User: The target is a GGDEF domain-containing protein from Klebsiella, possibly just one domain of it. How does this minibinder sit against it?

Target: MMMIDIDNFKMINDTWGHPMGDRVILAVADLIKKNVRSEDIVARLGGEEFGVIMTNINPTDAEKFAERIRRTIESRTQNGNSYNIPKTITLSIGLLNIRNTHSTLSQVNHLVDKALYDAKRKGKNCVVAKTLNEMRQ

Starting design: METPEEVYRRVARRHGRTYEGVVRAARRAADEAAKVSPEPMESVEVLIFLGVARGRPPEEVEFLPQFQ

Co-folded model of the target and the binder:
């Protein structure tokens, strides 16, 4: 699964206003939807954050998939983009690979949030992957 | 680490709602998402919980339907 956050979104709103921020969100949502499989589930969790659930995918392919989303948003929002966005948009992505069936909602939320936090701390515009492969207790 | 019940109680308090009201709203949001998605109910419930755990009412989690 992935948790996705739009980098520097507050600055976009502060610089170009909330209507531009809304356009950025719509563009990111459109690009994510166009790049997921038909069996994947995508939700906007609120504000500038998105979640993606992927099943029947190994960790290597999940990381390639997350990296493809990251690259696609960056490349499609460069100068002359079709979304009329005045600044290149980048994403920070937390990827969590779940290896067992006994994971709790609290464990999933904690680790994917930590992965996203680590992506931001590494300089944003990157994917950080973690694995939840055993129950804690 | 908060249990799901503790998360729902925190969000209910934050938004001036009852625990039971928020839990019903989350179940309703999951049911509506399942009508428009072939995805397992479990996946829908995870994403609603992630939004609620971040302090959002369940109704603010917006599922993005698959389109051609």
């Amino acid at each position: 699964m992935m948790m996705i956050d739009i980098d520097n979104f507050k600055m976009i709103n502060d610089t170009w206003g909330h209507p531009m921020g809304d356009r950025v969100i719509l563009a990111v949502a459109d690009l994510i939807k166009k790049n997921v499989r038909s069996e994947d589930i995508v939700a906007r969790l609120g504000g500038e954050e998105f979640g993606v659930i992927m099943t029947n995918i190994n960790p290597t392919d999940a990381e390639k998939f997350a990296e493809r989303i990251r690259r696609t948003i960056e490349s499609r929002t460069q100068n002359g983009n079709s979304y009329n966005i005045p600044k290149t948009i980048t994403l920070s992505i937390g990827l969590l690979n779940i290896r067992n069936t006994h994971s709790t909602l609290s464990q999933v939320n904690h680790l994917v949030d930590k992965a996203l936090y680590d992506a931001k701390r590494k300089g944003k515009n990157c994917v950080v992957a973690k694995t939840l492969n055993e129950m804690r207790q | 680490m908060e249990t799901p019940e503790e998360v729902y109680r925190r969000v209910a308090r934050r938004h001036g709602r009852t625990y039971e009201g928020v839990v019903r709203a989350a179940r309703r949001a999951a049911d509506e998402a399942a009508k428009v998605s072939p995805e397992p109910m479990e996946s829908v419930e995870v994403l609603i919980f992630l939004g609620v755990a971040r302090g959002r009412p369940p109704e603010e989690v917006e599922f993005l339907p698959q389109f051609q």

Advisor: The structures and binding effects discussed here all come from computation, not measurement. The binder's third helix lays Val46, Leu47 and Leu50 across a greasy surface that includes target Met1, Met3, Ile41, Leu45 and Ile53, while its Arg54 forms salt bridges with target Glu49 and Asp113. A short binder strand, Glu62 to Leu64, pairs through backbone hydrogen bonds with target Arg44 and Val42.

User: What happens when binder Phe67 goes to Gln?

Advisor: Predicted affinity is about the same. In this tail position, Phe only grazes target Lys33, and Gln rests against it more fully, to no evident benefit. The starting design remains the running best.

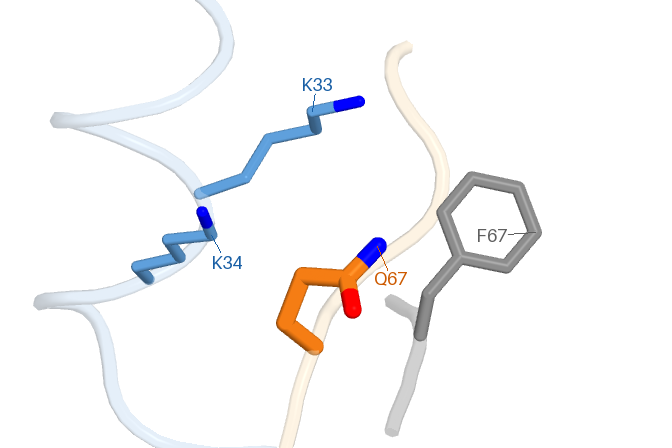
Phe67 to Gln near target Lys33 and Lys34, with the old side chain gray, the new one orange and target residues blue. Each close-up shows one of several predicted models, with close polar atoms joined by dashes; the text counts only contacts that most of the models share.

User: What about Arg54 to Tyr with Leu64 to Glu?

Advisor: This mutant is predicted to bind far more weakly, with no reliable placement on the target. Tyr cannot form Arg54's salt bridges, and Glu puts a charge where Leu64 nestles among target Ala29, Lys33, Val42 and Phe50. Either could be responsible, and both are dropped.

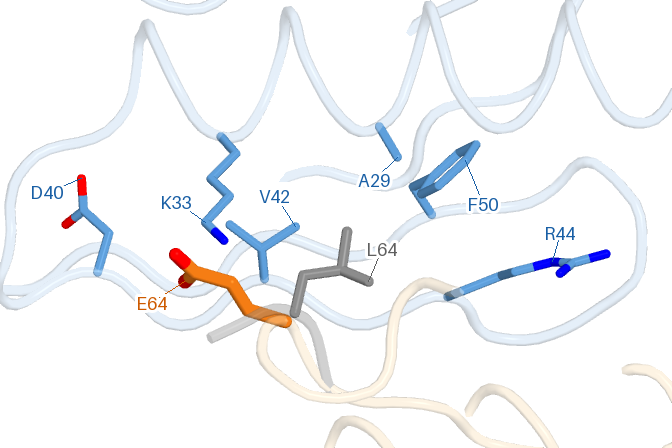
Leu64 to Glu among target Ala29, Lys33, Val42 and Phe50.

User: And Ser37 to Gly with Phe63 to Val?

Advisor: Little change in binding is expected. Gly gives up the loop's faint touch on target Ile41, and the smaller Val only brushes the Ile41 and Ala43 that Phe covers. Other contacts shift, with binder Pro40 reaching target Ile41 and binder Arg56 pairing with target Glu49, which may compensate. Neither edit is kept.

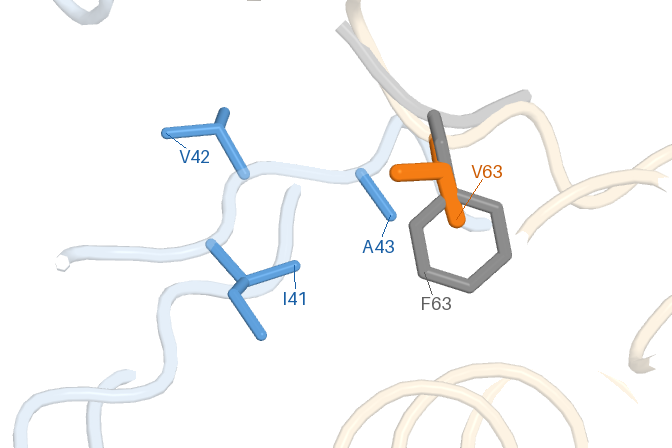
Phe63 to Val beside target Ile41, Val42 and Ala43.

User: How does Glu39 to Arg with Phe63 to Gln fare?

Advisor: Predicted affinity is far lower, and the binder has no trustworthy pose. Both original residues lean on target Ile41. Reversing the loop's charge or making the strand residue polar could disturb that greasy patch, but this mutant cannot tell the two apart. It is set aside.

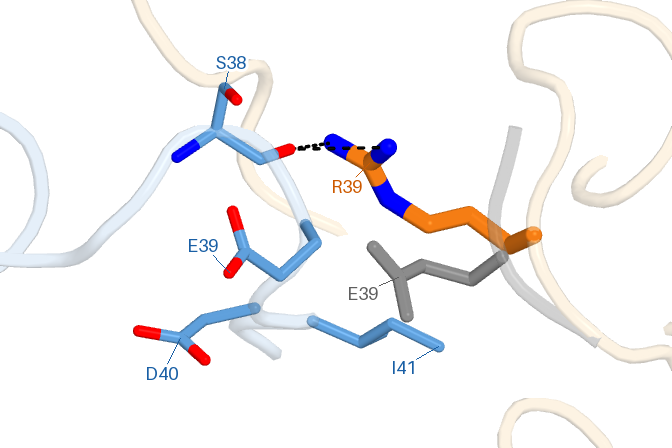
Glu39 to Arg near target Ser38, Glu39, Asp40 and Ile41.

User: What do Ser37 to Thr and Pro38 to Trp do?

Advisor: Together they are expected to hurt badly, and no dependable complex emerges. Ser37 just skims target Ile41 and Pro38 has no lasting contact, so lost contacts explain little. Removing proline's rigidity or adding bulk might reshape the loop. The starting design stays.

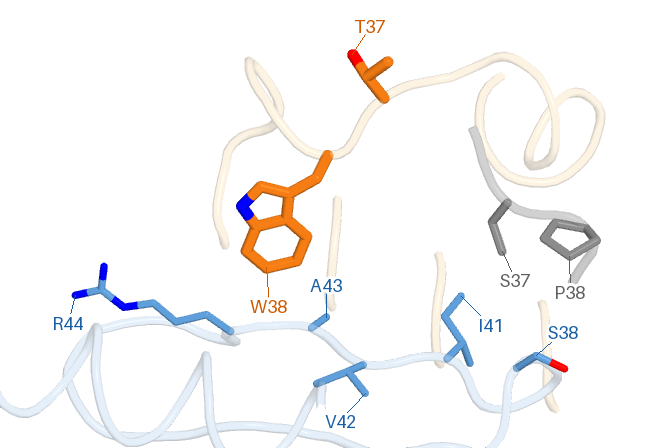
Pro38 to Trp and Ser37 to Thr, laid onto the earlier pose, near target Ser38, Ile41 and Val42.

User: Does Val61 to Ile change anything?

Advisor: Predicted binding holds about level. Just before the binder's strand, both side chains lightly touch target Ala43, Arg44 and Leu45. The extra carbon finds nothing new, and Val stays.

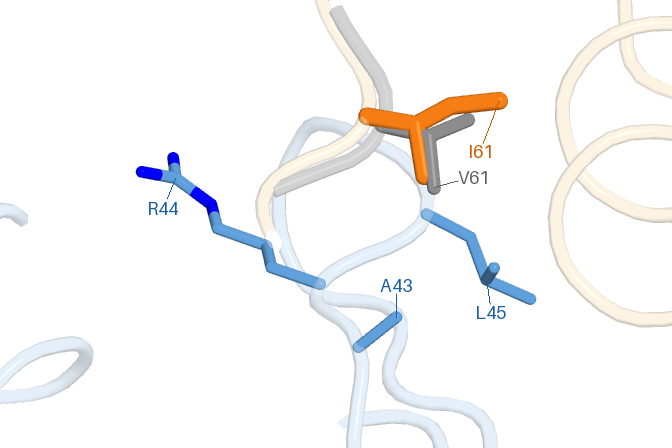
Val61 to Ile beside target Ala43, Arg44 and Leu45.

User: What about Leu47 to Met with Glu60 to Arg?

Advisor: The pair leaves predicted affinity essentially unchanged. Met keeps Leu's contacts with target Ile41, Ala43, Leu45, Gly51 and Ile53 and adds Val52, so another flexible hydrophobic side chain seems to fit. Loop position 60 only skirts target Arg44 with either charge. Neither edit is carried forward.

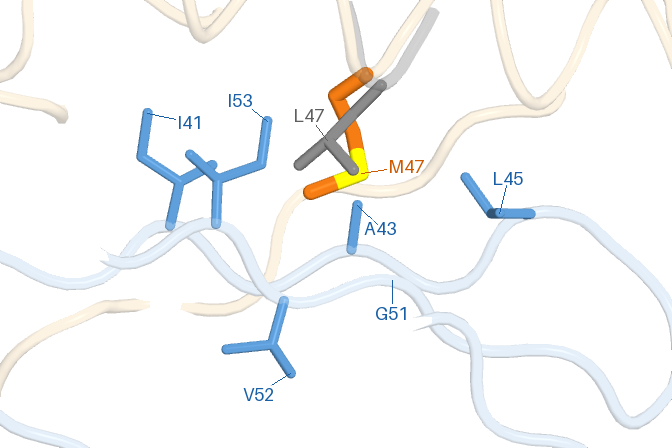
Leu47 to Met against target Ile41, Ala43, Leu45, Val52 and Ile53.

User: And Arg56 to His?

Advisor: This mutant is predicted to bind more tightly. In the loop after the third helix, Arg rests only on target Gly46. His also lies against target Leu45 and hydrogen bonds to the Gly46 backbone and to Glu49. Its compact polar ring probably suits this turn better, even though binder Arg54 now sits near the like charge of target Lys120. This becomes the running best.

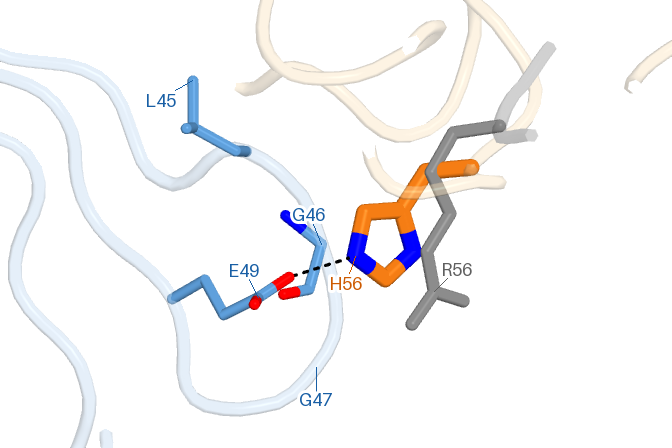
Arg56 to His beside target Leu45, Gly46, Gly47 and Glu49.

User: On that design, what does Leu47 to Asn do?

Advisor: Predicted affinity is lower. Asn still meets target Ala43, Leu45 and Ile53 but loses Ile41 and Gly51. A polar amide is probably a poor match for this greasy face of the sheet, where Met was tolerated. Leu stays.

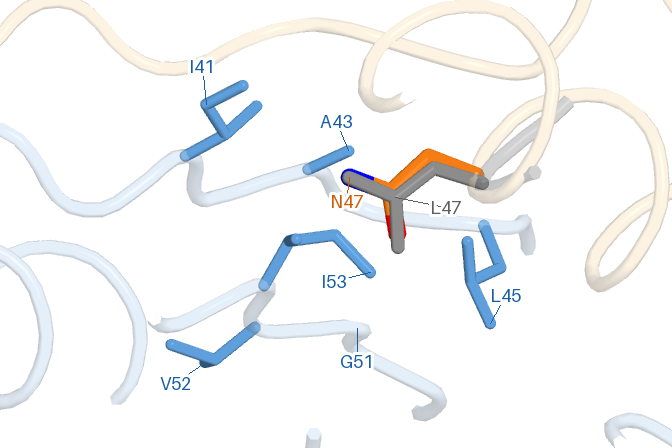
Leu47 to Asn facing target Ile41, Ala43, Leu45, Gly51 and Ile53.

User: How about Val46 to Ile with Gln66 to Leu?

Advisor: No real shift in affinity is predicted. Ile adds target Met1 to Val's contacts with Ile53 and Leu105. In the tail, Leu loses Gln's contact with target Ser38 and its hydrogen bond to the Asp40 backbone. The effects may cancel, or both may be small. The running best is unchanged.

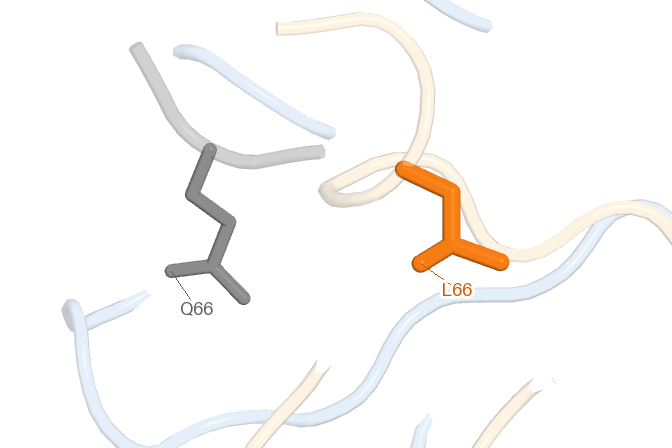
Gln66 to Leu, with the old binder laid onto the new pose and no target residue close enough to draw.

User: And Val46 to Thr with Leu64 to Tyr?

Advisor: The combination is expected to help. Thr, shaped much like Val, keeps target Ile53 and Leu105. Tyr preserves Leu's contacts and the backbone pairing with target Val42, and extends to Ala43 and Arg44. The broader ring is a plausible cause, though neither edit is tested alone. Both join His56 in the running best.

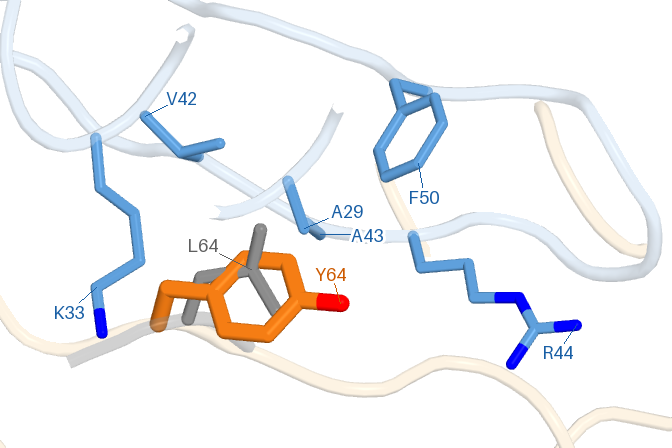
Leu64 to Tyr among target Ala29, Lys33, Val42, Arg44 and Phe50.

User: What does Glu60 to Asp do?

Advisor: The mutant is predicted to bind about as tightly as the running best. Glu brushes the target from Arg44 through Gly47, and the shorter Asp no longer reaches Gly47. Binder Leu47 also slips off target Ala43, at no apparent cost. Glu stays.

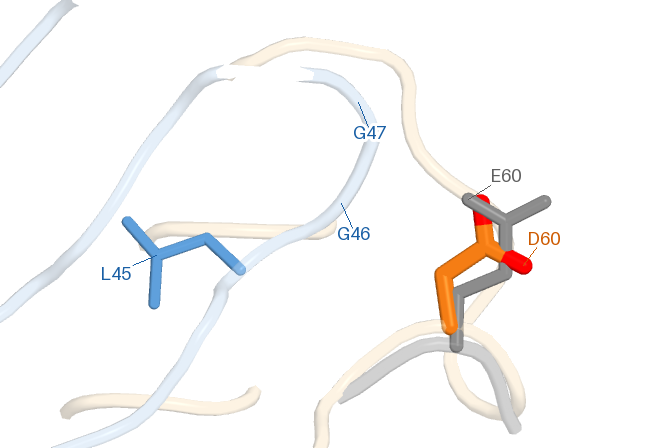
Glu60 to Asp near target Leu45, Gly46 and Gly47.

User: What about binder Glu39 to Met?

Advisor: Predicted affinity is higher. Both residues lie against target Ile41, so the contacts alone do not explain it. An uncharged, greasy side chain may suit isoleucine better, and it also removes a negative charge near the target's own Glu39 and Asp40. Met39 enters the running best.

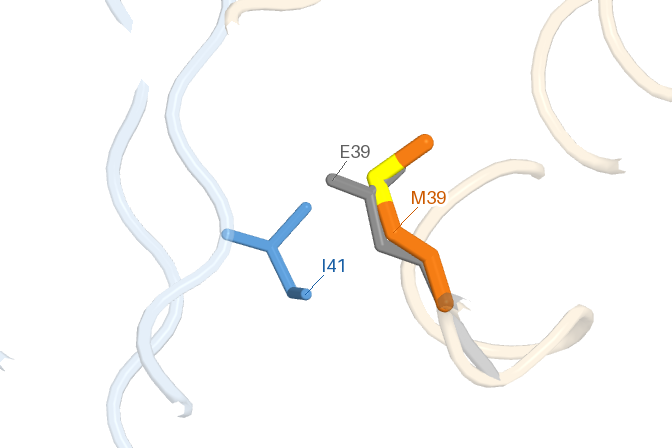
Glu39 to Met against target Ile41.

User: And Leu50 to Tyr?

Advisor: That edit is expected to hurt. From the third helix, Leu fits against target Met1, Met3 and Asn109. Tyr loses Met1, and binder Ser43 shifts from target Ile53 to Ile41, suggesting that the larger ring nudges the helix out of place. Leu is retained.

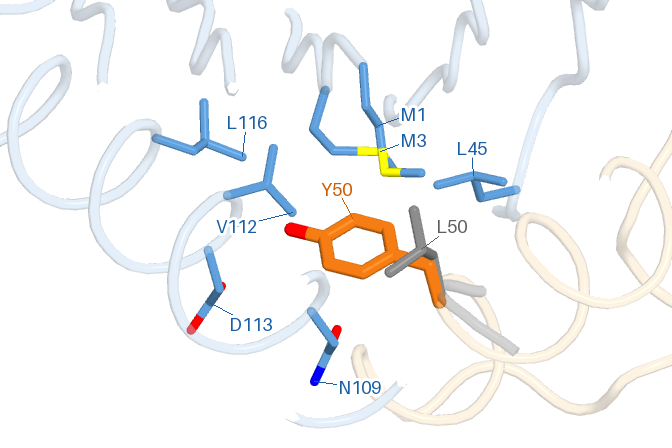
Leu50 to Tyr near target Met1, Met3, Leu45 and Asn109.

User: How do Thr46 to Ile and Leu50 to Gly fare together?

Advisor: The mutant is predicted to bind more weakly. Ile gains target Met1, but Gly hardly reaches Met3 or Asn109. Binder Pro40 and Leu47 also lose target Ile41 and Ala43, respectively. Since Ile46 was tolerated in an earlier pair, Gly is the likelier cause, leaving a gap and perhaps loosening the helix. Both are dropped.

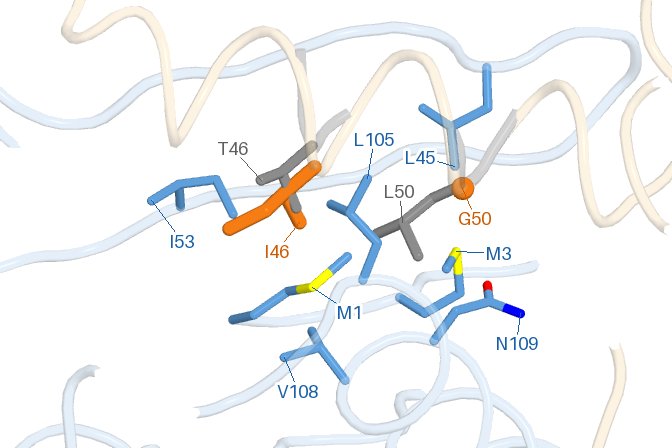
Thr46 to Ile and Leu50 to Gly facing target Met1, Met3, Ile53, Leu105 and Asn109.

User: What does Glu60 to Asp do with Met39 in place?

Advisor: Again, predicted affinity hardly moves. Asp loses the light touch on target Gly47, and binder Leu47 loses target Ala43, as before. This position seems to lie at the rim of the interface, and Glu remains.

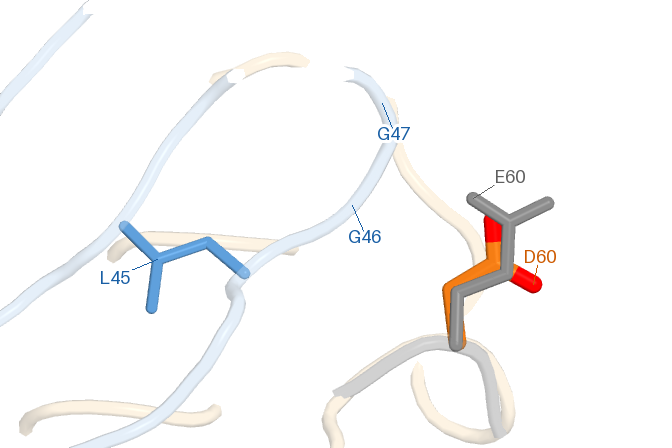
Glu60 to Asp beside target Leu45, Gly46 and Gly47.

User: And Pro40 to Leu?

Advisor: Predicted affinity is lower. Both residues touch target Ile41, and binder Leu50 even gains target Val112, so the contacts offer no clear reason. Proline may hold the loop in a useful shape as it leads into the third helix. Pro stays.

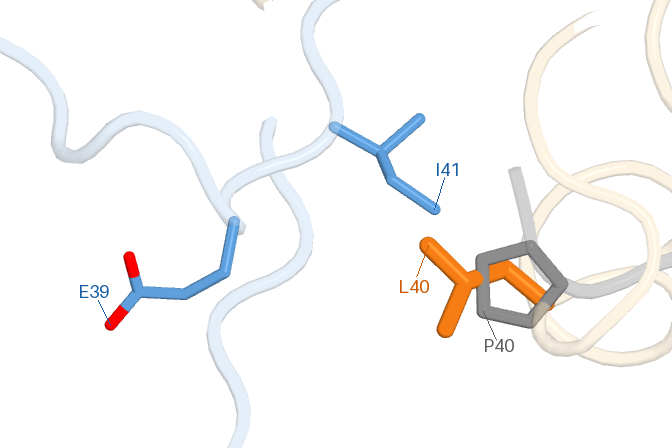
Pro40 to Leu near target Glu39 and Ile41.

User: Which design comes out best overall?

Advisor: It is the one carrying Glu39 to Met, Val46 to Thr, Arg56 to His and Leu64 to Tyr. It is predicted to bind far more tightly than the starting design, with a confidently modelled interface.

Best design: METPEEVYRRVARRHGRTYEGVVRAARRAADEAAKVSPMPMESVETLIFLGVARGHPPEEVEFYPQFQ

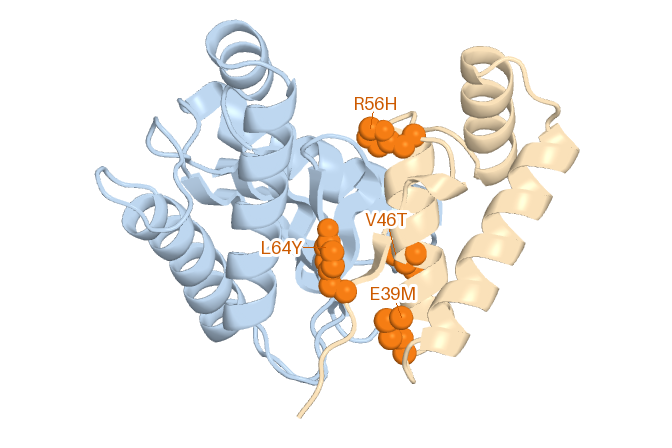
The final complex, with the target pale blue, the binder pale orange and side chains that differ from the start as orange spheres.

User: So what does this target want from a binder?

Advisor: The predictions favor hydrophobic cover for its sheet, with polar partners at the edge. Binder position 47 suits Leu or Met over target Ile41, Leu45 and Ile53, and position 50 suits Leu against target Met1 and Met3. Around target Ile41, they favor Met at binder position 39 and Pro at 40.

The binder's strand pairs with target Val42 and Arg44, and Tyr64 is favored there in company with Thr46. His56 supplies hydrogen bonds to target Gly46 and Glu49, and Arg54's salt bridges look worth keeping, although that residue is never changed alone. Binder positions 60, 61 and 67 seem indifferent to the edits tried.

The predictions argue against Asn at 47, Leu at 40, and Tyr or probably Gly at 50. The largest predicted losses come from pairs, where blame cannot be divided: Tyr54 with Glu64, Arg39 with Gln63, and Thr37 with Trp38.